Interviewer: The target is a tail assembly chaperone from unclassified Caudoviricetes.

Target sequence: MTENVALPANELTVTVTEDDIREGKKNSPLSCPIALAIRHSGPNVEHACVGREDVSVEWAPPTRASVRPRGEYRMPKEASEFIHRVDNGLAVEPFEFTMTLQPEVDEPVERIVDSILKIEAAKATKATGKGA

Starting antibody Fv, numbered sequentially along each chain: VH: QVQLVESGGGLVQPGGSLRLSCAASGFTFRRHYMSWVRQAPGKGLEWVSAIFPGGRTTYYADSVKGRFTISRDNSKNTLYLQMNSLRAEDTAVYYCARQEHDFDNGRYDDVWGQGTLVTVSS VL: QSALTQPASVSGSPGQSITISCTGTSSDVGGDYGVSWYQQHPGKAPKLMIYGDSNRPSGVSNRFSGSKSGNTASLTISGLQAGDEADYYCSSYTKSGFFLVFGTGTKVEIK

The predicted pose of the binder on its target:
Amino acid sequence: MTENVALPANELTVTVTEDDIREGKKNSPLSCPIALAIRHSGPNVEHACVGREDVSVEWAPPTRASVRPRGEYRMPKEASEFIHRVDNGLAVEPFEFTMTLQPEVDEPVERIVDSILKIEAAKATKATGKGA
Amino acid sequence: QVQLVESGGGLVQPGGSLRLSCAASGFTFRRHYMSWVRQAPGKGLEWVSAIFPGGRTTYYADSVKGRFTISRDNSKNTLYLQMNSLRAEDTAVYYCARQEHDFDNGRYDDVWGQGTLVTVSS
Amino acid sequence: QSALTQPASVSGSPGQSITISCTGTSSDVGGDYGVSWYQQHPGKAPKLMIYGDSNRPSGVSNRFSGSKSGNTASLTISGLQAGDEADYYCSSYTKSGFFLVFGTGTKVEIK
């Protein structure tokens, strides 16, 4: 009975339709066109809370007793501009965009090291071990 | 044991600035909306500001917009309120709060700090 | 954003029941975000007592119950005890979901 789905999704593709634009509300984090579009963008997506530059997405829990999976996403520039236009009563068109799940707080140092080594060839970085 | 602890309150002159901090522990801070709520002496609760878990989207009450800035550092589990151009009417105990968003059961502030007093006086 | 309307005070005798009203609009109390209630003793932080109109957090006595009809929410405290003497605030989010409105507050007195 339990579905084995990796949640929150690492990548979420959102198609904003004419129906979403027509039915969506301006100045509404829960009911704007993008919030509605996110609800139909993947299996078991139930709710979205849409800010100008942030999105929180919530899925149905895998079982009735489980907590709802949640993911934090950065709003892409084109989607942020879309929201701005909607909130100001300007014309908008259907479009599609992709959101990438934001990294966890304690991201492994090894993945960060590639960026750091490029930047600080001359500096000591506290390369923190896996626990730093 | 979920906990929020505010600090940084004090006495400041009108037109001055002050920065409040709120240290969070016992929960996954980066996944929660956070807010500031204030209470003037002998008065009721007044919402001040809220911030998304990602820290990029913020909201303010009209009474503080343009003067106060909410921010967070998810690597330090800390919420901030930068208060500029302070006025006597900003005198209050300032609470940080954790906001839950439960689409089935509503929205509410389930964890509160103890508050920190800000006094704006000549 | 107007504060939600609550009576300034309500009093009752030990063991009795009292009800505190919270009146707003269709944009807040009457909306979809649910009403919450907070208890605040002097010098203390608020404590969540009711959320989503009628739900109790773990650890809150079932003597506290909430309800809502239209644009008015109610908190009922049954079996009044000395420890119930405090200020009570309702709150609701507005339709936008991030603008919070508190009620004016009600002082509960045990007489």

Designer: All structures and binding effects here are computed by a model rather than measured.

Interviewer: What happens with heavy R107I and light S96L, in the two CDR3 loops?

Designer: Predicted affinity is about the same, so the start remains the running best. Heavy position 107 only grazes target L30 with either side chain, and light L96 loses the serine's faint contact with target N27 and P29. The pose shifts and the light chain gains polar contacts, without net benefit.

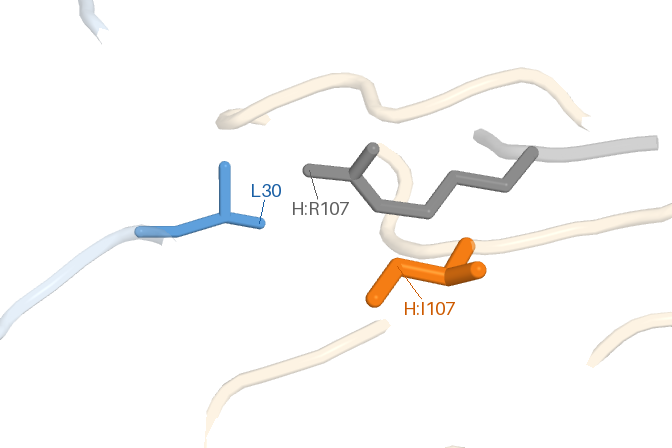
Heavy R107I beside target L30, with the old side chain gray, the new one orange and the target blue. Here and below, any dashes link polar atoms that lie close in one sampled model; only those that persist from model to model count as bonds in the text.

Interviewer: And heavy R30S in CDR-H1, with F52Y and T57S in CDR-H2?

Designer: The score holds level, and none is kept. Heavy Y52 and S57 add hydrogen bonds to the target backbone across V50 to R52, while heavy S30 gives up the arginine's salt bridge to target E104. Gains and losses may cancel.

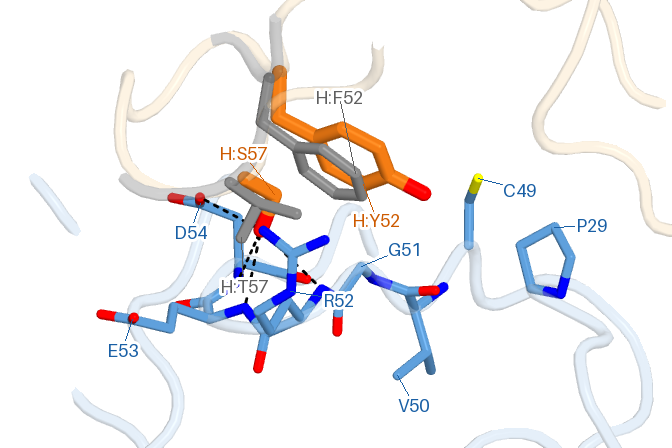
Heavy T57S and F52Y along target C49 to D54, with the old binder laid onto the new pose.

Interviewer: What about heavy F103Y alone, in CDR-H3?

Designer: It is predicted to impair binding and is dropped. The phenylalanine lies against target L30, H47 and E58. Tyrosine keeps the first two but leaves E58 as the pose shifts, so the hydroxyl may fit awkwardly in this version of the loop.

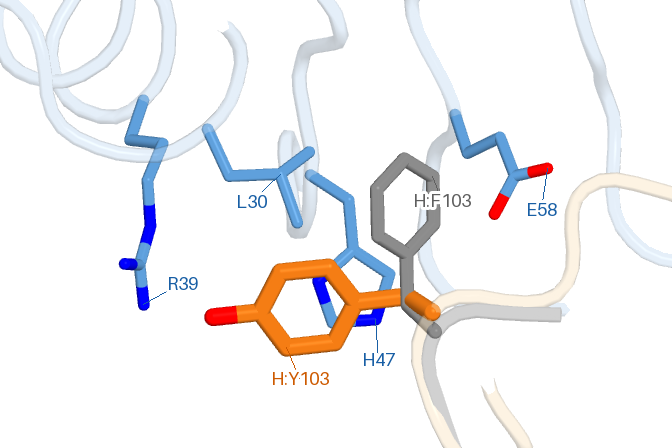
Heavy F103Y with target L30, H47 and E58, with the old binder laid onto the new pose.

Interviewer: How does heavy R56S in CDR-H2 fare?

Designer: Predicted affinity falls sharply. The arginine rests against target E53, D54 and R74 and forms a salt bridge with D54. Serine has neither its reach nor its charge, a likely cause, though the variant cannot be placed reliably on the target.

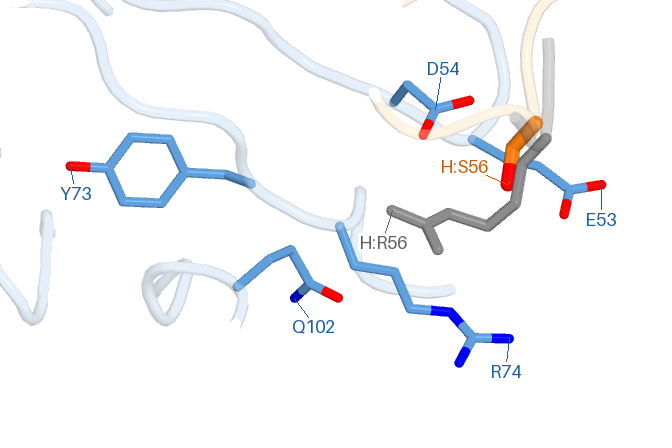
Heavy R56S laid onto the earlier pose, near target E53, D54 and R74.

Interviewer: Suppose heavy F52W and R56G come with light S96D?

Designer: That variant is far inferior by the score, with no dependable pose. Glycine removes the side chain that pairs with target D54, and tryptophan may crowd target C49 to G51, where heavy F52 sits. The three effects cannot be separated.

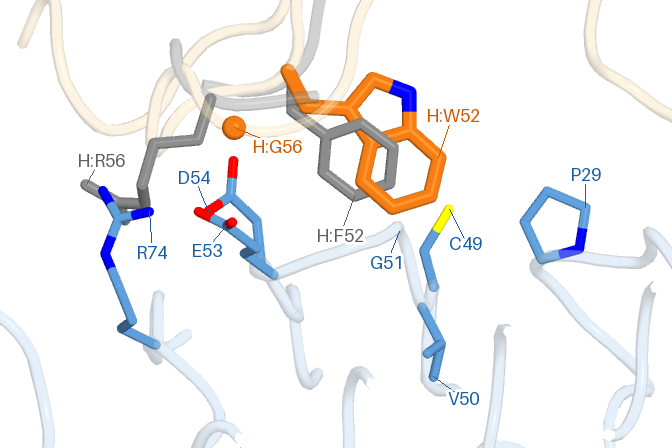
Heavy F52W and R56G near target C49, V50, G51 and D54.

Interviewer: And light S96D with heavy Y33L in CDR-H1 and P53H in CDR-H2?

Designer: They are predicted to weaken binding greatly, so the start stays. Heavy Y33 touches target C49 and hydrogen-bonds to target S56, a bond leucine's side chain cannot make. Histidine might fit poorly where heavy P53 meets target E72, but the new contacts are uncertain.

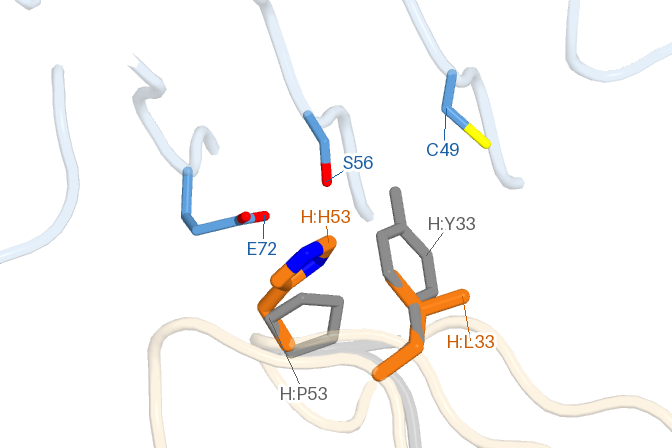
Heavy P53H and Y33L laid onto the earlier pose, near target C49, S56 and E72.

Interviewer: What do heavy R30K, P53V and R56I do?

Designer: Predicted affinity falls steeply, and no reliable pose emerges. Lysine keeps the charge that faced target E104, but valine lacks proline's rigidity, and isoleucine cannot form a salt bridge with target D54. Any of the three could contribute.

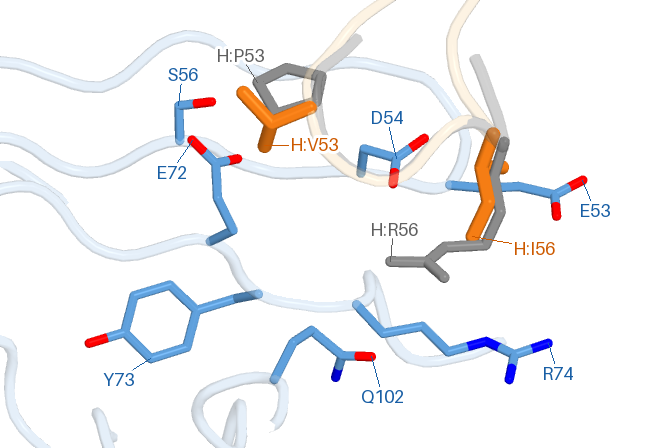
Heavy R56I and P53V laid onto the earlier pose, near target D54, E72 and R74.

Interviewer: How about heavy H101I in CDR-H3, with light S96D?

Designer: The pair is predicted to improve binding and becomes the running best. Heavy I101 stays against target C49, though the histidine's backbone hydrogen bond to target R70 goes. Light D96 settles against target N27, which serine only brushed, and in the shifted pose light D32 forms a salt bridge with target K25. A nonpolar side chain may suit the cysteine, but neither substitution earns the credit alone.

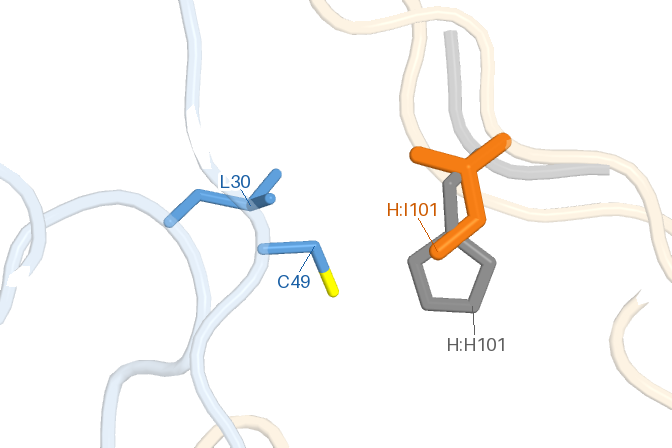
Heavy H101I near target L30 and C49, with the old binder laid onto the new pose.

Interviewer: From there, what of heavy F52R and G54N in CDR-H2, with D104Y in CDR-H3?

Designer: They are predicted to impair binding severely and are discarded. Heavy G54 and D104 only skim target D54 and H47, whereas heavy F52 covers target C49 to G51. A charge may be unwelcome on that uncharged stretch, although there is no trustworthy pose to confirm it.

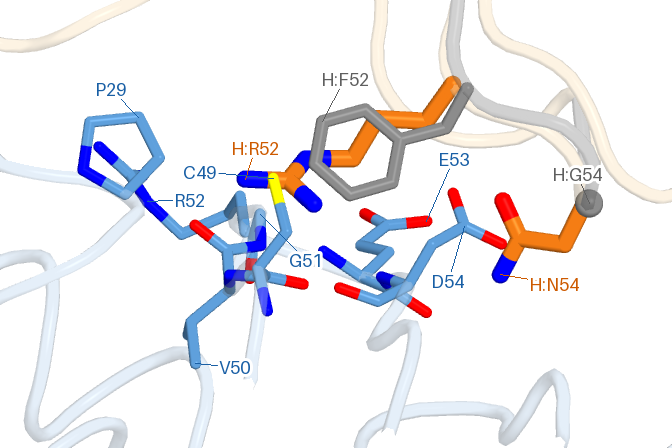
Heavy F52R and G54N laid onto the earlier pose, along target C49 to D54.

Interviewer: And heavy F103Y, N105E and R107F, all in CDR-H3?

Designer: Predicted affinity rises, and all three enter the running best. Heavy F107 nestles against target P29, L30 and C49, a nonpolar patch the arginine hardly reached. With the pose shifted, heavy Y103 keeps target L30, H47 and A48 but loses C49 and E58, while heavy position 105 still has no stable contact. Since F103Y alone was unfavorable earlier, the new phenylalanine is a plausible driver, but no variant isolates it.

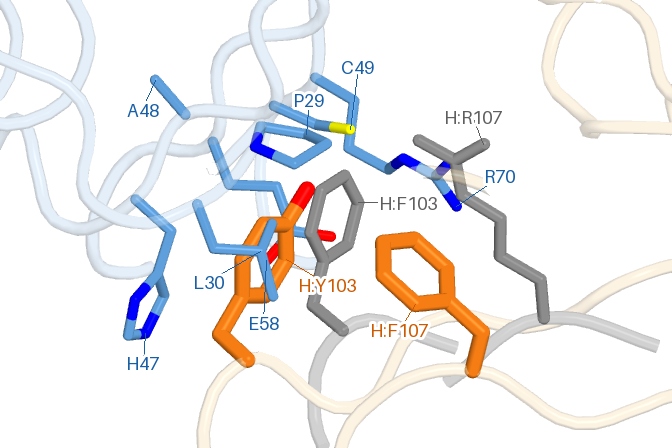
Heavy F103Y and R107F with target P29, L30, H47 and C49.

Interviewer: What does light K95E in CDR-L3 do?

Designer: Predicted binding is essentially unchanged, so the lysine stays. Either residue only brushes target N27, which may be why reversing the charge matters so little.

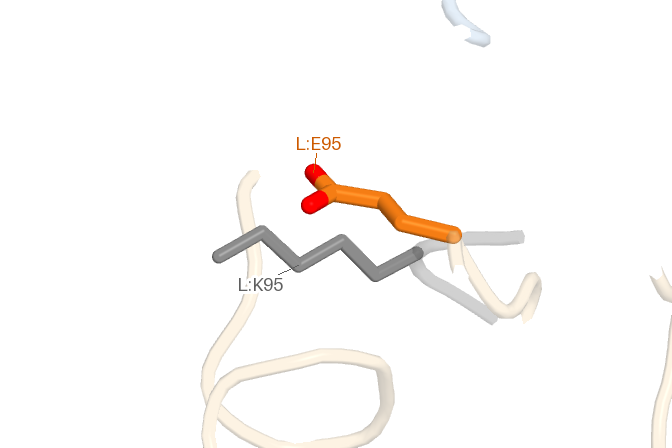
Light K95E, with no target residue close enough to draw.

Interviewer: What about heavy R31D in CDR-H1, with F52Y and R56K?

Designer: By the score this is far inferior to the running best, and its pose is unresolved. Heavy R31 forms a salt bridge with target E104, which aspartate would probably repel. Lysine keeps the charge of heavy R56 but may not engage both target D54 and Q102 as arginine now does. The blame cannot be apportioned.

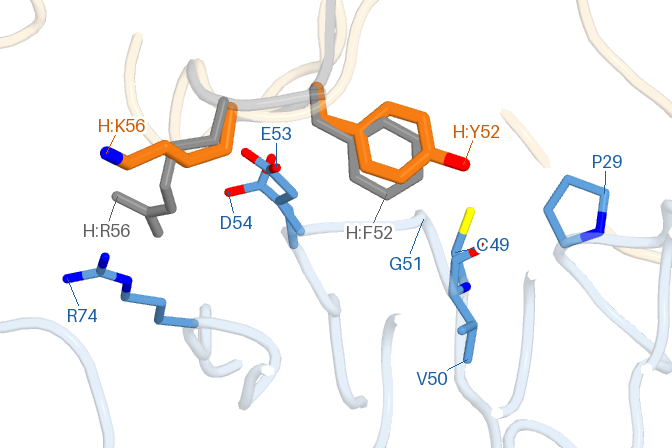
Heavy R56K and F52Y laid onto the earlier pose, near target C49, D54 and R74.

Interviewer: And heavy Q99I in CDR-H3?

Designer: It is predicted to strengthen binding and joins the running best. Neither side chain has a lasting contact with the target, so direct contacts don't explain it. Elsewhere, light G97 gains a backbone-to-backbone hydrogen bond with target N27 and heavy I101 leaves target L30, suggesting an indirect effect on loop shape.

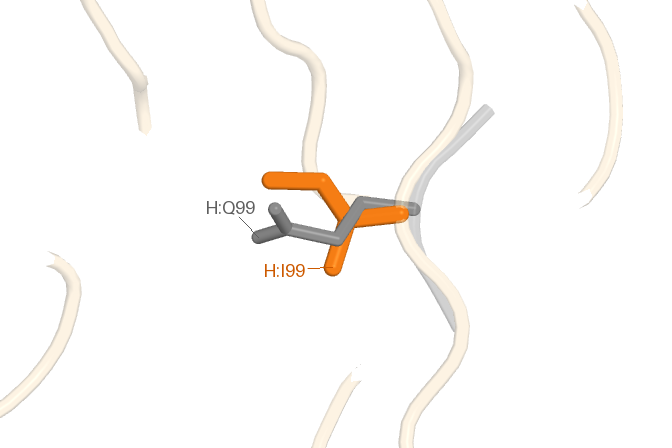
Heavy Q99I, with no target residue within drawing distance.

Interviewer: How does heavy R56Q compare?

Designer: Predicted affinity falls, so arginine stays. Glutamine still lies against target E53, D54 and R74 and keeps the backbone hydrogen bond to D54, but loses the salt bridge and the hydrogen bond to target Q102. Arginine's charged tip seems to matter, despite the like charge of target R74 nearby.

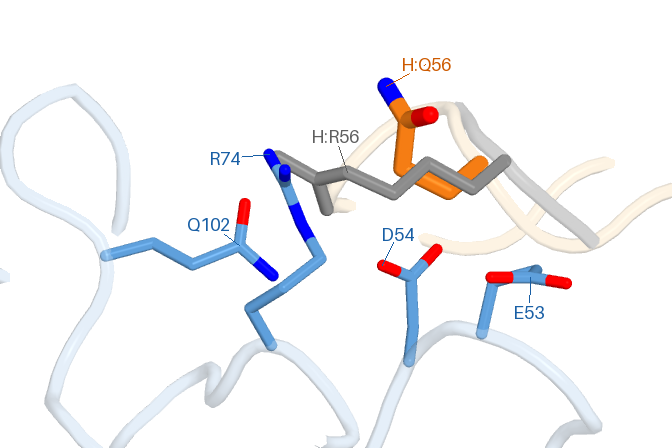
Heavy R56Q with target E53, D54, R74 and Q102.

Interviewer: And heavy Y59W in CDR-H2, with light Y33T in CDR-L1 and light G97A in CDR-L3?

Designer: The variant is inferior by the score and is set aside. Both tyrosines touch the target only lightly, and their replacements do no more. Light A97 loses glycine's hydrogen bond to target N27, and the shifted pose breaks the salt bridge between light D32 and target K25. Glycine's backbone freedom may matter, though the substitutions aren't separated.

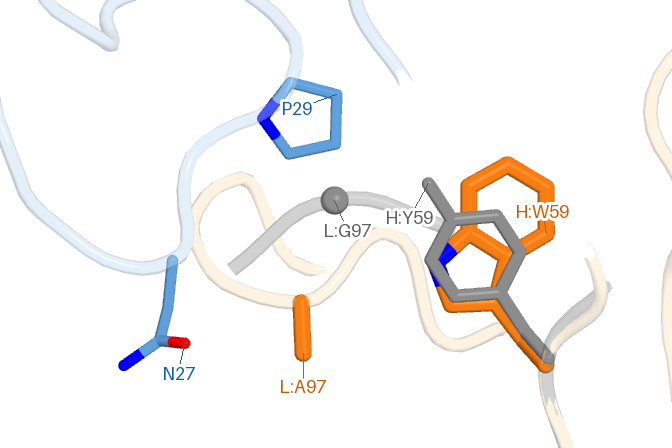
Light G97A and heavy Y59W near target N27 and P29, with the old binder laid onto the new pose.

Interviewer: Which design is best overall?

Designer: The one carrying heavy Q99I, H101I, F103Y, N105E and R107F with light S96D. It is predicted to bind far better than the start, with a confidently modelled interface.

Its sequence is: VH: QVQLVESGGGLVQPGGSLRLSCAASGFTFRRHYMSWVRQAPGKGLEWVSAIFPGGRTTYYADSVKGRFTISRDNSKNTLYLQMNSLRAEDTAVYYCARIEIDYDEGFYDDVWGQGTLVTVSS VL: QSALTQPASVSGSPGQSITISCTGTSSDVGGDYGVSWYQQHPGKAPKLMIYGDSNRPSGVSNRFSGSKSGNTASLTISGLQAGDEADYYCSSYTKDGFFLVFGTGTKVEIK

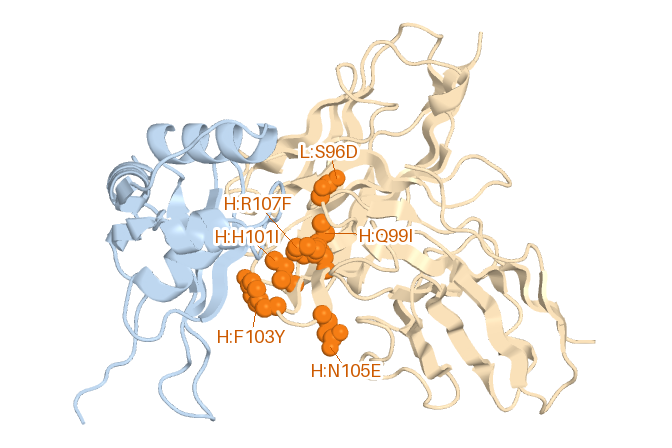
The final complex, with the target pale blue, the binder pale orange and side chains that differ from the start as orange spheres.

Interviewer: What does this target want from a binder?

Designer: The predictions favor aromatic and nonpolar side chains over target P29, L30 and C49, supplied by heavy Y33, F52, I101, Y103 and F107 and light F98. Around that patch they favor complementary charges: heavy R56 at target D54, heavy R30 and R31 at target E104, and light D32 at target K25. A small hydroxyl residue at heavy 57 bonds to target D54, while light D96 and G97 meet target N27.

Above all, they argue against replacing heavy R56, since every variant that does so fares worse. With less certainty, because those substitutions came in groups, they disfavor charge or much extra bulk at heavy 52, an acid at heavy 31, and losing heavy Y33 or light G97.